The target is a DUF7668 domain-containing protein: MNKIEVEKNEEEELPIPDLWRPTFKAIVNAFVQKNYELSSGINNVNPVLENTAEQIKEYIEDYGEVLIELPDETWNTSVYICYGNYWNVLIDLYTEGEGLSDLVLKAEVRENNTEYLFDIRMVYVP

The starting binder is a nanobody of 125 residues: EVQLQASGGGFVQPGGSLRLSCAASGYISKYYVIGWFRQAPGKEREFVSAISSPLRNRTYYADSVKGRFTISRDNSKNTVYLQMNSLRAEDTATYYCAPKDGDLDTYYPENYAYWGQGTQVTVSS

Structure prediction before any mutation:
Amino acid sequence: MNKIEVEKNEEEELPIPDLWRPTFKAIVNAFVQKNYELSSGINNVNPVLENTAEQIKEYIEDYGEVLIELPDETWNTSVYICYGNYWNVLIDLYTEGEGLSDLVLKAEVRENNTEYLFDIRMVYVP
Amino acid sequence: EVQLQASGGGFVQPGGSLRLSCAASGYISKYYVIGWFRQAPGKEREFVSAISSPLRNRTYYADSVKGRFTISRDNSKNTVYLQMNSLRAEDTATYYCAPKDGDLDTYYPENYAYWGQGTQVTVSS
């Protein structure tokens, strides 16, 4: 399958491209199962470093609500923006009791030949 | 480069209300978090409230103002508003608004740039 071009607009945040959405859903599903290291591997997602996985676990488990799989509503508020040679991505996370939570997943995406390579950076509250 | 200008301050009795406006001298970027801060004499500038870009649709409040202040955005007027209700003497300060890239570390004034002139709010009994 040919790579679909993702807009390189350094001037504005844009909604998450459809082609990235399955990857983010897979990442968050792994977090729902408490697999913060992504130990089973996800296509085009780099390994999550031990200290990063610990940070993510701490924020998610200490949050006080139960993380759930990403609903379609997240695509209305989750965004990306081009930072020159990579894209910065913010994904709104959802919990069972709240729906939209205060938790945000931060990731970076880079081009790698005909594919996109994903790096998980952190989970945080703004 | 954008610079935001705060206006709408004034004198008000405790329990009263004011609405502050934050207008851009240039185009408000969809990237910017717009934050409100305040500074009383002899104190450091402290966070009051912030609103994210329209796509993010998030609002942030200091604990001291939650339930009393409401931040909003009118994109057609390139303006952010801070509705301040149930004002207290402790809310007396110069209020500033400023833009920021992204929403990481939203509460810290050092992460904002392009400060404009502030607007004085005085709440006196």

The site combines an acidic target loop, E10 to E13, with strands bearing the hydrophobic V79, I81 and L90 and the acidic D92. The binder's CDR2 makes most of the starting contacts, through S53, L55, R56 and R58, helped by Y31 in CDR1 and Y60 in the framework. Numbering is sequential along each chain and follows no antibody scheme.

All structures here, and all verdicts on whether a swap helps, harms or leaves binding alone, are computed rather than measured. Each trial modifies the reference, the best design so far.

## Trial 1: T106V

The CDR3 swap T106V leaves the binder about as likely to bind, by the model. T106 has no steady partner, and the similarly sized valine only grazes the target's P126. Binder residues L104 and Y107 gain contacts with the target's M122 and P126, respectively, without evident benefit. The starting design remains the reference.

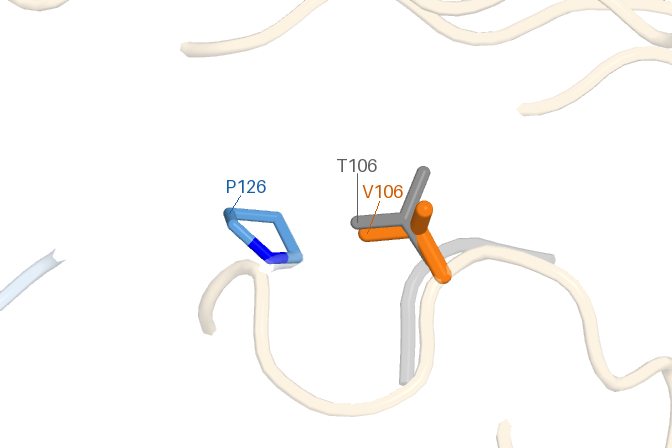
T106V beside P126, with the old side chain in gray, the new one in orange and the target in blue. Only one of the repeated predictions is pictured each time, with dashes for its possible hydrogen bonds; the description keeps to bonds found in a majority of the models.

## Trial 2: Y31N+L55Y+D103F

With Y31N+L55Y+D103F, one swap in each CDR, the model finds binding less likely. In the reference, Y31 lies against the target's E13 and I81, L55 against L14 and V79, and D103 just reaches L90 and Y124. The variant cannot be placed reliably. Losing the ring at 31 or crowding the other two positions could be responsible, and all three swaps are dropped.

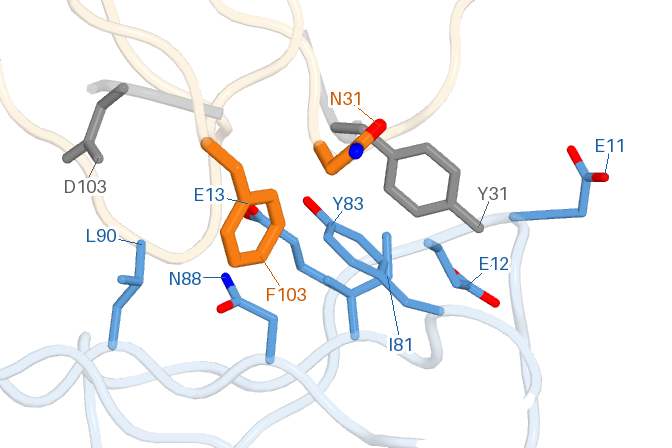
D103F and Y31N overlaid on the reference pose, near target residues E13, I81 and L90.

## Trial 3: R56G

R56G, in CDR2, makes the design less likely to bind, by the model. The arginine forms a salt bridge with the target's D92, hydrogen-bonds to the backbone of T77 and rests on V79 and L90. Glycine has no side chain for any of these jobs, which probably explains why no dependable pose emerges. R56 stays.

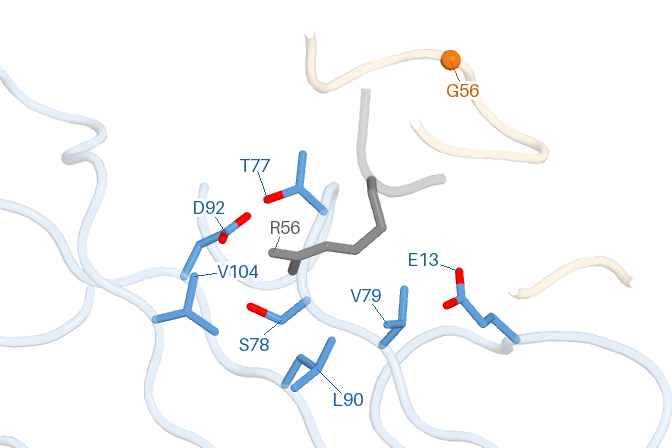
R56G overlaid on the reference pose, among target residues T77, V79, L90 and D92.

## Trial 4: Y31W+L55E+L104M

The model rates Y31W+L55E+L104M less likely to bind, and its placement is uncertain. L55E puts a charge where leucine meets the target's hydrophobic L14 and V79, close to an already acidic loop. That is a plausible cause, but tryptophan also adds bulk beside the target's E13 and I81, and methionine replaces a CDR3 leucine that brushes Y124. None is kept.

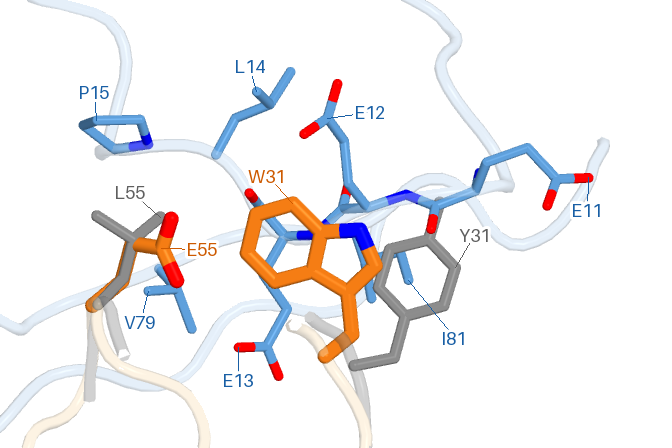
Y31W and L55E overlaid on the reference pose, near target residues E13, L14, V79 and I81.

## Trial 5: R56L

R56L lowers the modelled likelihood of binding. Leucine could in principle cover the target's V79 and L90, but it cannot pair with D92 or donate a hydrogen bond to T77, and the variant has no trustworthy pose. Taken with the glycine result, this suggests that hydrocarbon alone is not enough here, and arginine is retained.

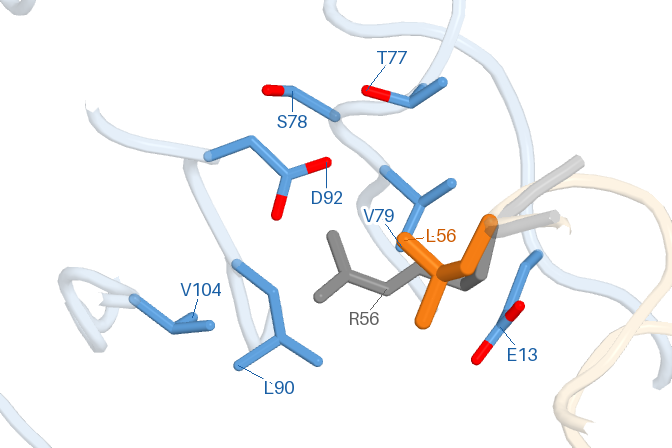
R56L overlaid on the reference pose, among target residues T77, V79, L90 and D92.

## Trial 6: Y31L+R56K+R58I

Combining Y31L+R56K+R58I gives a design less likely to bind, by the model, so the reference stands. Lysine preserves the charge at 56 but lacks arginine's flat array of hydrogen-bond donors. Isoleucine cannot reproduce R58's salt bridge to the target's D92 or its hydrogen bond to the S101 backbone. With the ring at 31 also gone and no reliable structure, the blame cannot be divided.

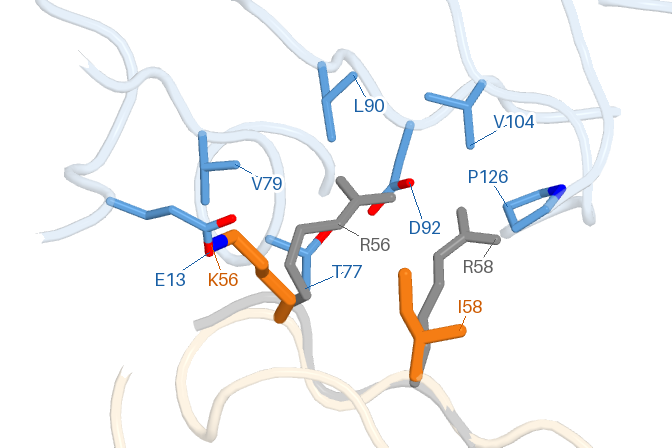
R56K and R58I overlaid on the reference pose, near target residues T77, L90 and D92.

## Trial 7: S53T

Binding becomes less likely, by the model, with the CDR2 swap S53T. Serine hydrogen-bonds to the target's E13. Threonine keeps the hydroxyl, but its extra methyl group may crowd the loop or turn that hydroxyl away, although the pose is too uncertain to tell. Serine stays.

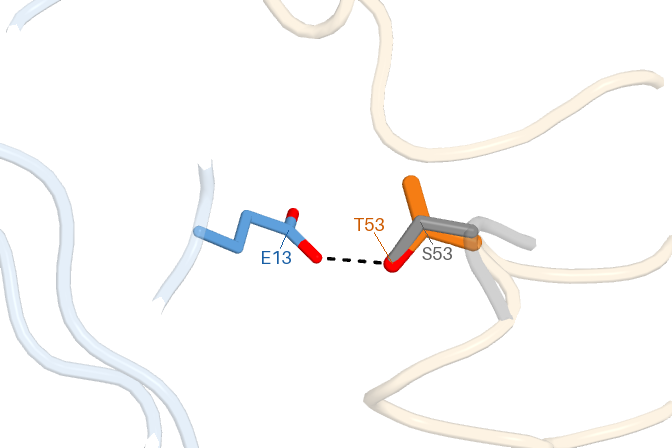
S53T beside the target's E13.

## Trial 8: Y31R+D103G+L104P

Y31R+D103G+L104P is far more likely to bind, by the model, and becomes the reference. R31 keeps the contact with the target's I81 and adds a hydrogen bond to the E10 backbone, bringing positive charge to the acidic loop. Its binder neighbor K30 now leans on the target's E12 and forms a backbone-to-backbone hydrogen bond with E13.

In CDR3, P104 settles against the target's M122 and Y124, where leucine only skimmed Y124. G103 still makes marginal contact with the target's L90 and Y124, but the swap removes a negative charge near them. Any of these changes may contribute, and this trial does not separate them.

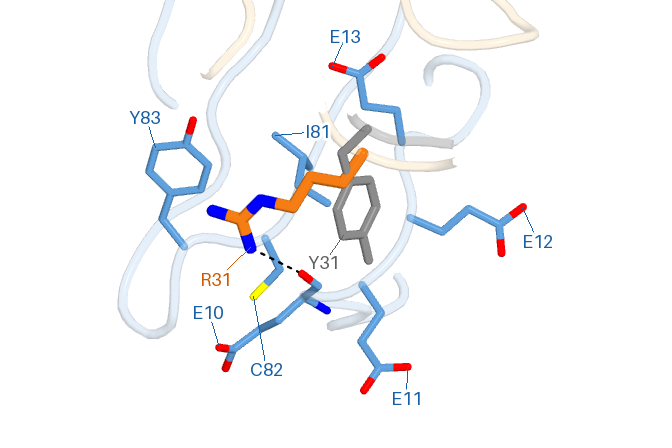
Y31R beside the target's E10 to E13 loop and I81.

## Trial 9: Y27N

The CDR1 swap Y27N makes the design more likely to bind, by the model. Tyrosine simply rests against the target's E11, whereas asparagine keeps that contact and adds a hydrogen bond. A small amide seems a better partner for this glutamate than a large ring. N27 is carried forward.

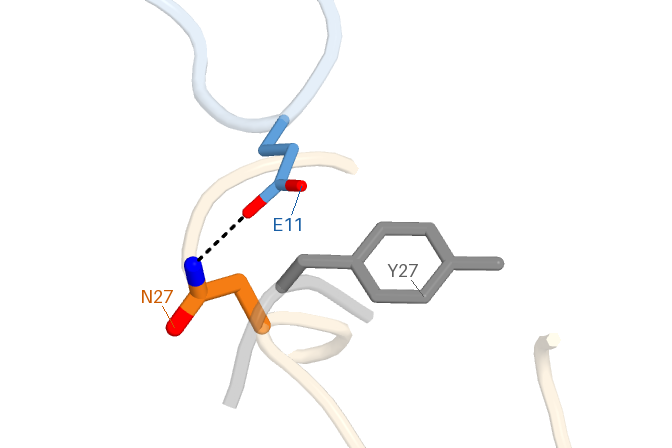
Y27N beside the target's E11.

## Trial 10: Y108D

Y108D leaves the modelled chance of binding essentially unchanged. Neither residue at this CDR3 position holds a steady contact with the target, which fits the result. The hydrogen bond from the binder's N27 to the target's E11 disappears without a clear penalty, a caution against leaning too hard on one bond. The swap is not adopted.

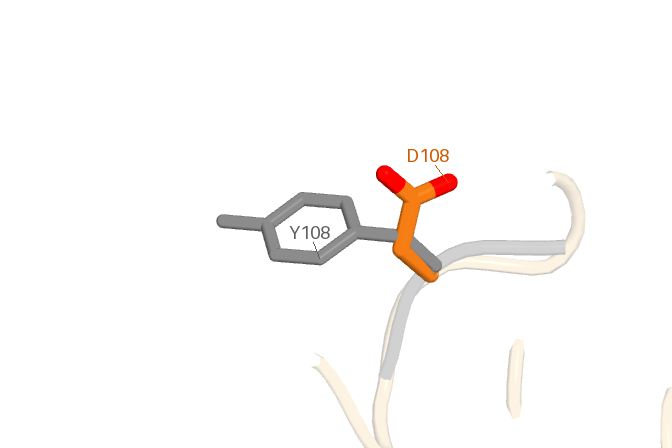
Y108D, with no target residue close enough to be drawn.

## Trial 11: D105G

With D105G in CDR3, the binder is more likely to bind, by the model. Aspartate has no stable partner and glycine only brushes the target's P126, so direct contacts do not explain the gain. Removing a negative charge near an acidic target may help, as may a more flexible backbone. G105 joins the reference.

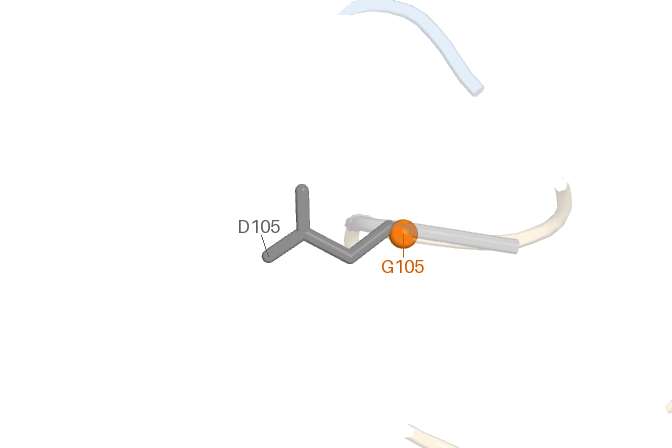
D105G, with no target residue near enough to appear.

## Trial 12: T106V

Applied to the current reference, T106V makes binding far less likely, by the model, and is rejected. Threonine now sits against the target's P126, and so does valine. However, two backbone hydrogen bonds vanish elsewhere, from the binder's K30 to the target's E13 and from the binder's G103 to the target's Y124. The same swap is neutral in trial 1, so the hydroxyl may matter only in the remodelled CDR3, perhaps by supporting its shape.

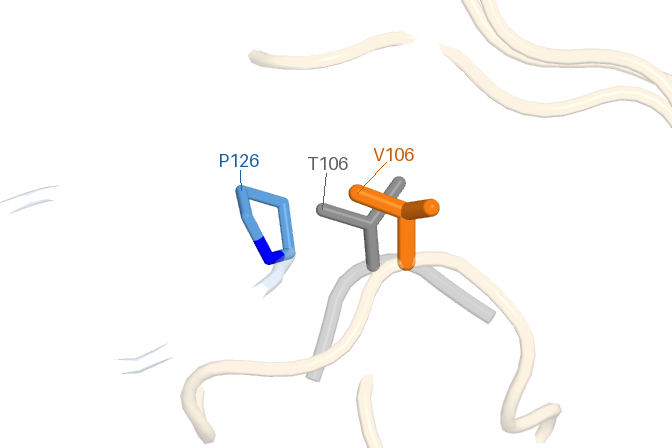
T106V beside the target's P126.

## Trial 13: N27R+R31Y+R58S

The model judges N27R+R31Y+R58S far less likely to bind. The pose shifts, and although R27 reaches the target's E10 and E11, neither Y31 nor S58 finds a steady partner. In the reference, R58 bridges to the target's D92 and D102, lies along L100 and hydrogen-bonds to the S101 backbone, so much is given up there. The binder's K30 also loses its bond to E13, and T106 and Y107 leave the target's P126. All three swaps are discarded.

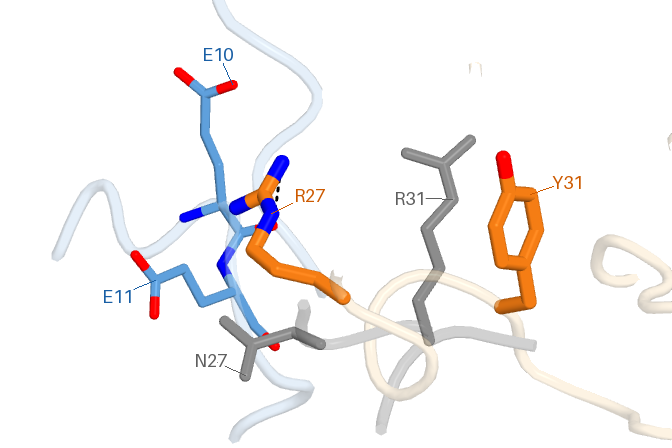
R31Y and N27R near the target's E10 and E11, with the old binder overlaid on the new pose.

## Trial 14: R31Y

R31Y alone leaves the design far less likely to bind, by the model. Tyrosine returns to its original contacts with the target's E13 and I81, but the bond to the E10 backbone is gone. The binder's N27 also lets go of E11, and K30 loses its backbone bond to E13. This reversal isolates one swap from trial 8 and suggests that R31 holds the surrounding CDR1 against the acidic loop. R31 is kept.

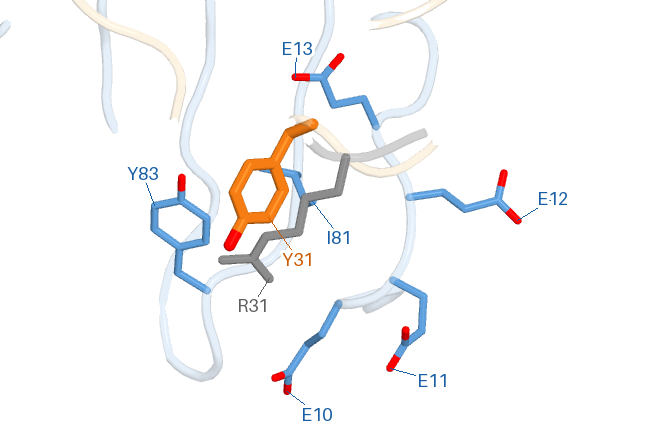
R31Y beside the target's E10 to E13 loop, I81 and Y83.

## Trial 15: R31L+R56G+R58D

Predicted binding is far less likely with R31L+R56G+R58D. Three arginines that engage acidic parts of the target are removed at once, and D58 would face the like charges of the target's D92 and D102. Lost attraction and added repulsion are reasonable explanations, though there is no credible pose to check them against. The reference is unchanged.

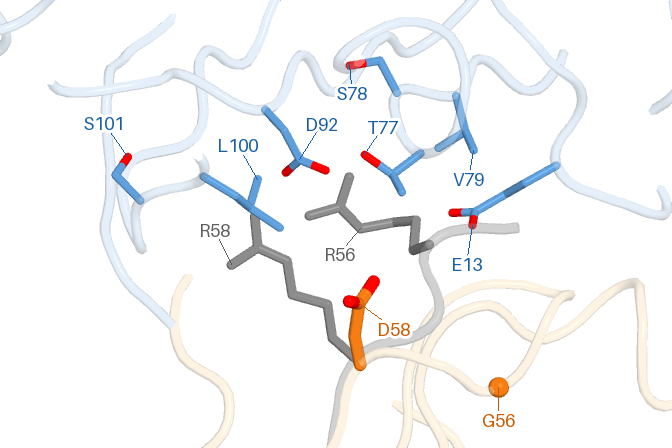
R56G and R58D overlaid on the reference pose, near target residues T77, D92, L100 and S101.

## Trial 16: K30Q+S53N+L55F

K30Q+S53N+L55F is far less likely to bind, by the model, and is set aside. Glutamine removes a positive charge beside the target's E12, and asparagine alters the hydrogen-bond partner of E13. Phenylalanine must fit where leucine nestles among the target's L14, P15 and V79. The complex cannot be predicted with confidence, and any of the three swaps could be at fault.

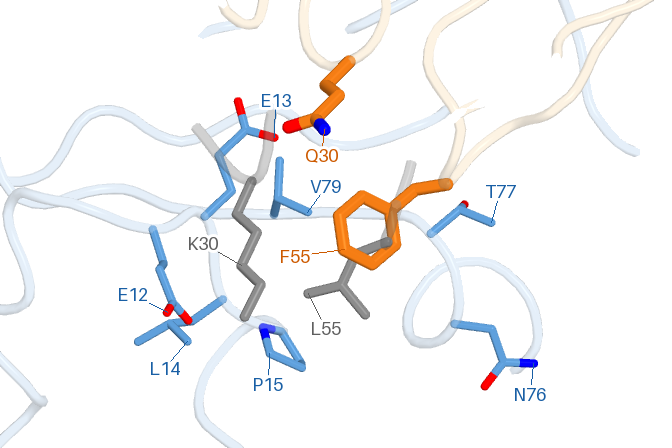
L55F and K30Q near target residues E12, E13, L14, P15 and V79.

## Trial 17: Y107H

The CDR3 swap Y107H makes the design far less likely to bind, by the model. Tyrosine lies against the target's P126, and aromatic rings often pair well with proline. The smaller, more polar histidine may cover it poorly, though the variant gives no firm pose to confirm this. Y107 stays.

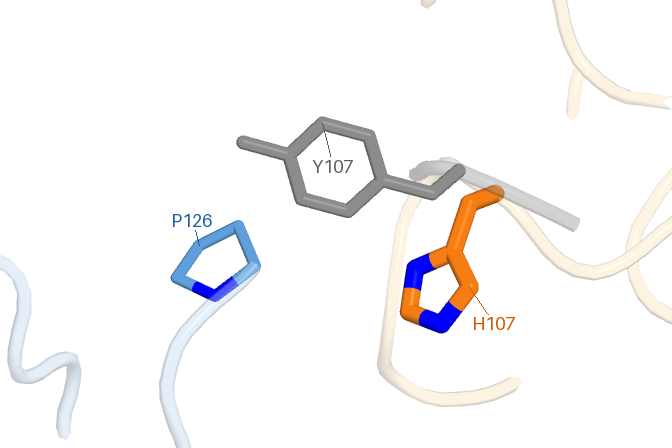
Y107H beside the target's P126.

## What the target asks of a binder

The best design is the one from trial 11, which carries Y27N+Y31R+D103G+L104P+D105G. By the model, it is far more likely to bind than the starting nanobody, and its interface is predicted with confidence.

Its sequence is: EVQLQASGGGFVQPGGSLRLSCAASGNISKRYVIGWFRQAPGKEREFVSAISSPLRNRTYYADSVKGRFTISRDNSKNTVYLQMNSLRAEDTATYYCAPKDGGPGTYYPENYAYWGQGTQVTVSS

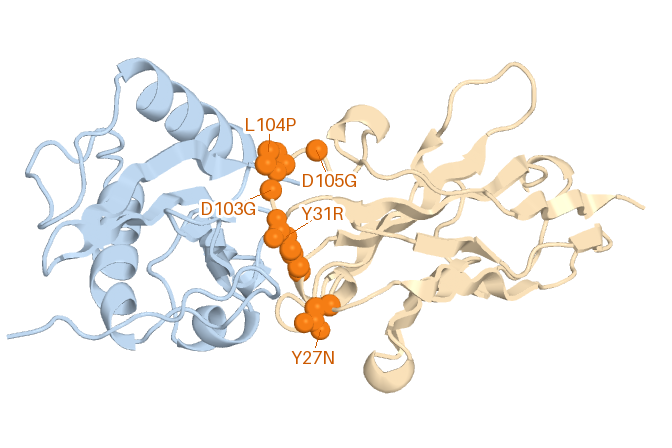
The whole final complex, with the target in pale blue, the binder in pale orange and the side chains that differ from the start as orange spheres.

In CDR1, the predictions favor hydrogen-bond donors and positive charge facing the target's E10 to E13 loop. Arginine is strongly preferred to tyrosine at binder position 31, asparagine is preferred to tyrosine at 27, and K30 contributes a backbone bond.

In CDR2, they favor the original residues: a small serine at 53 for the target's E13, leucine at 55 for its hydrophobic L14, P15 and V79, and arginines at 56 and 58 around D92. Single swaps support S53 and R56, while the case for L55 and R58 rests on contacts and combined swaps.

In CDR3, they favor glycine over aspartate at 105, with G103 and P104, introduced together, meeting the target's Y124 and M122. Threonine at 106 and tyrosine at 107 join the framework's Y60 around the target's P126.

The changes to avoid, by these predictions, are stripping out the interface arginines and, more tentatively, placing acids or larger rings in CDR2. Even conservative swaps deserve caution, since S53T, Y107H and, in the remodelled loop, T106V each make modelled binding less likely.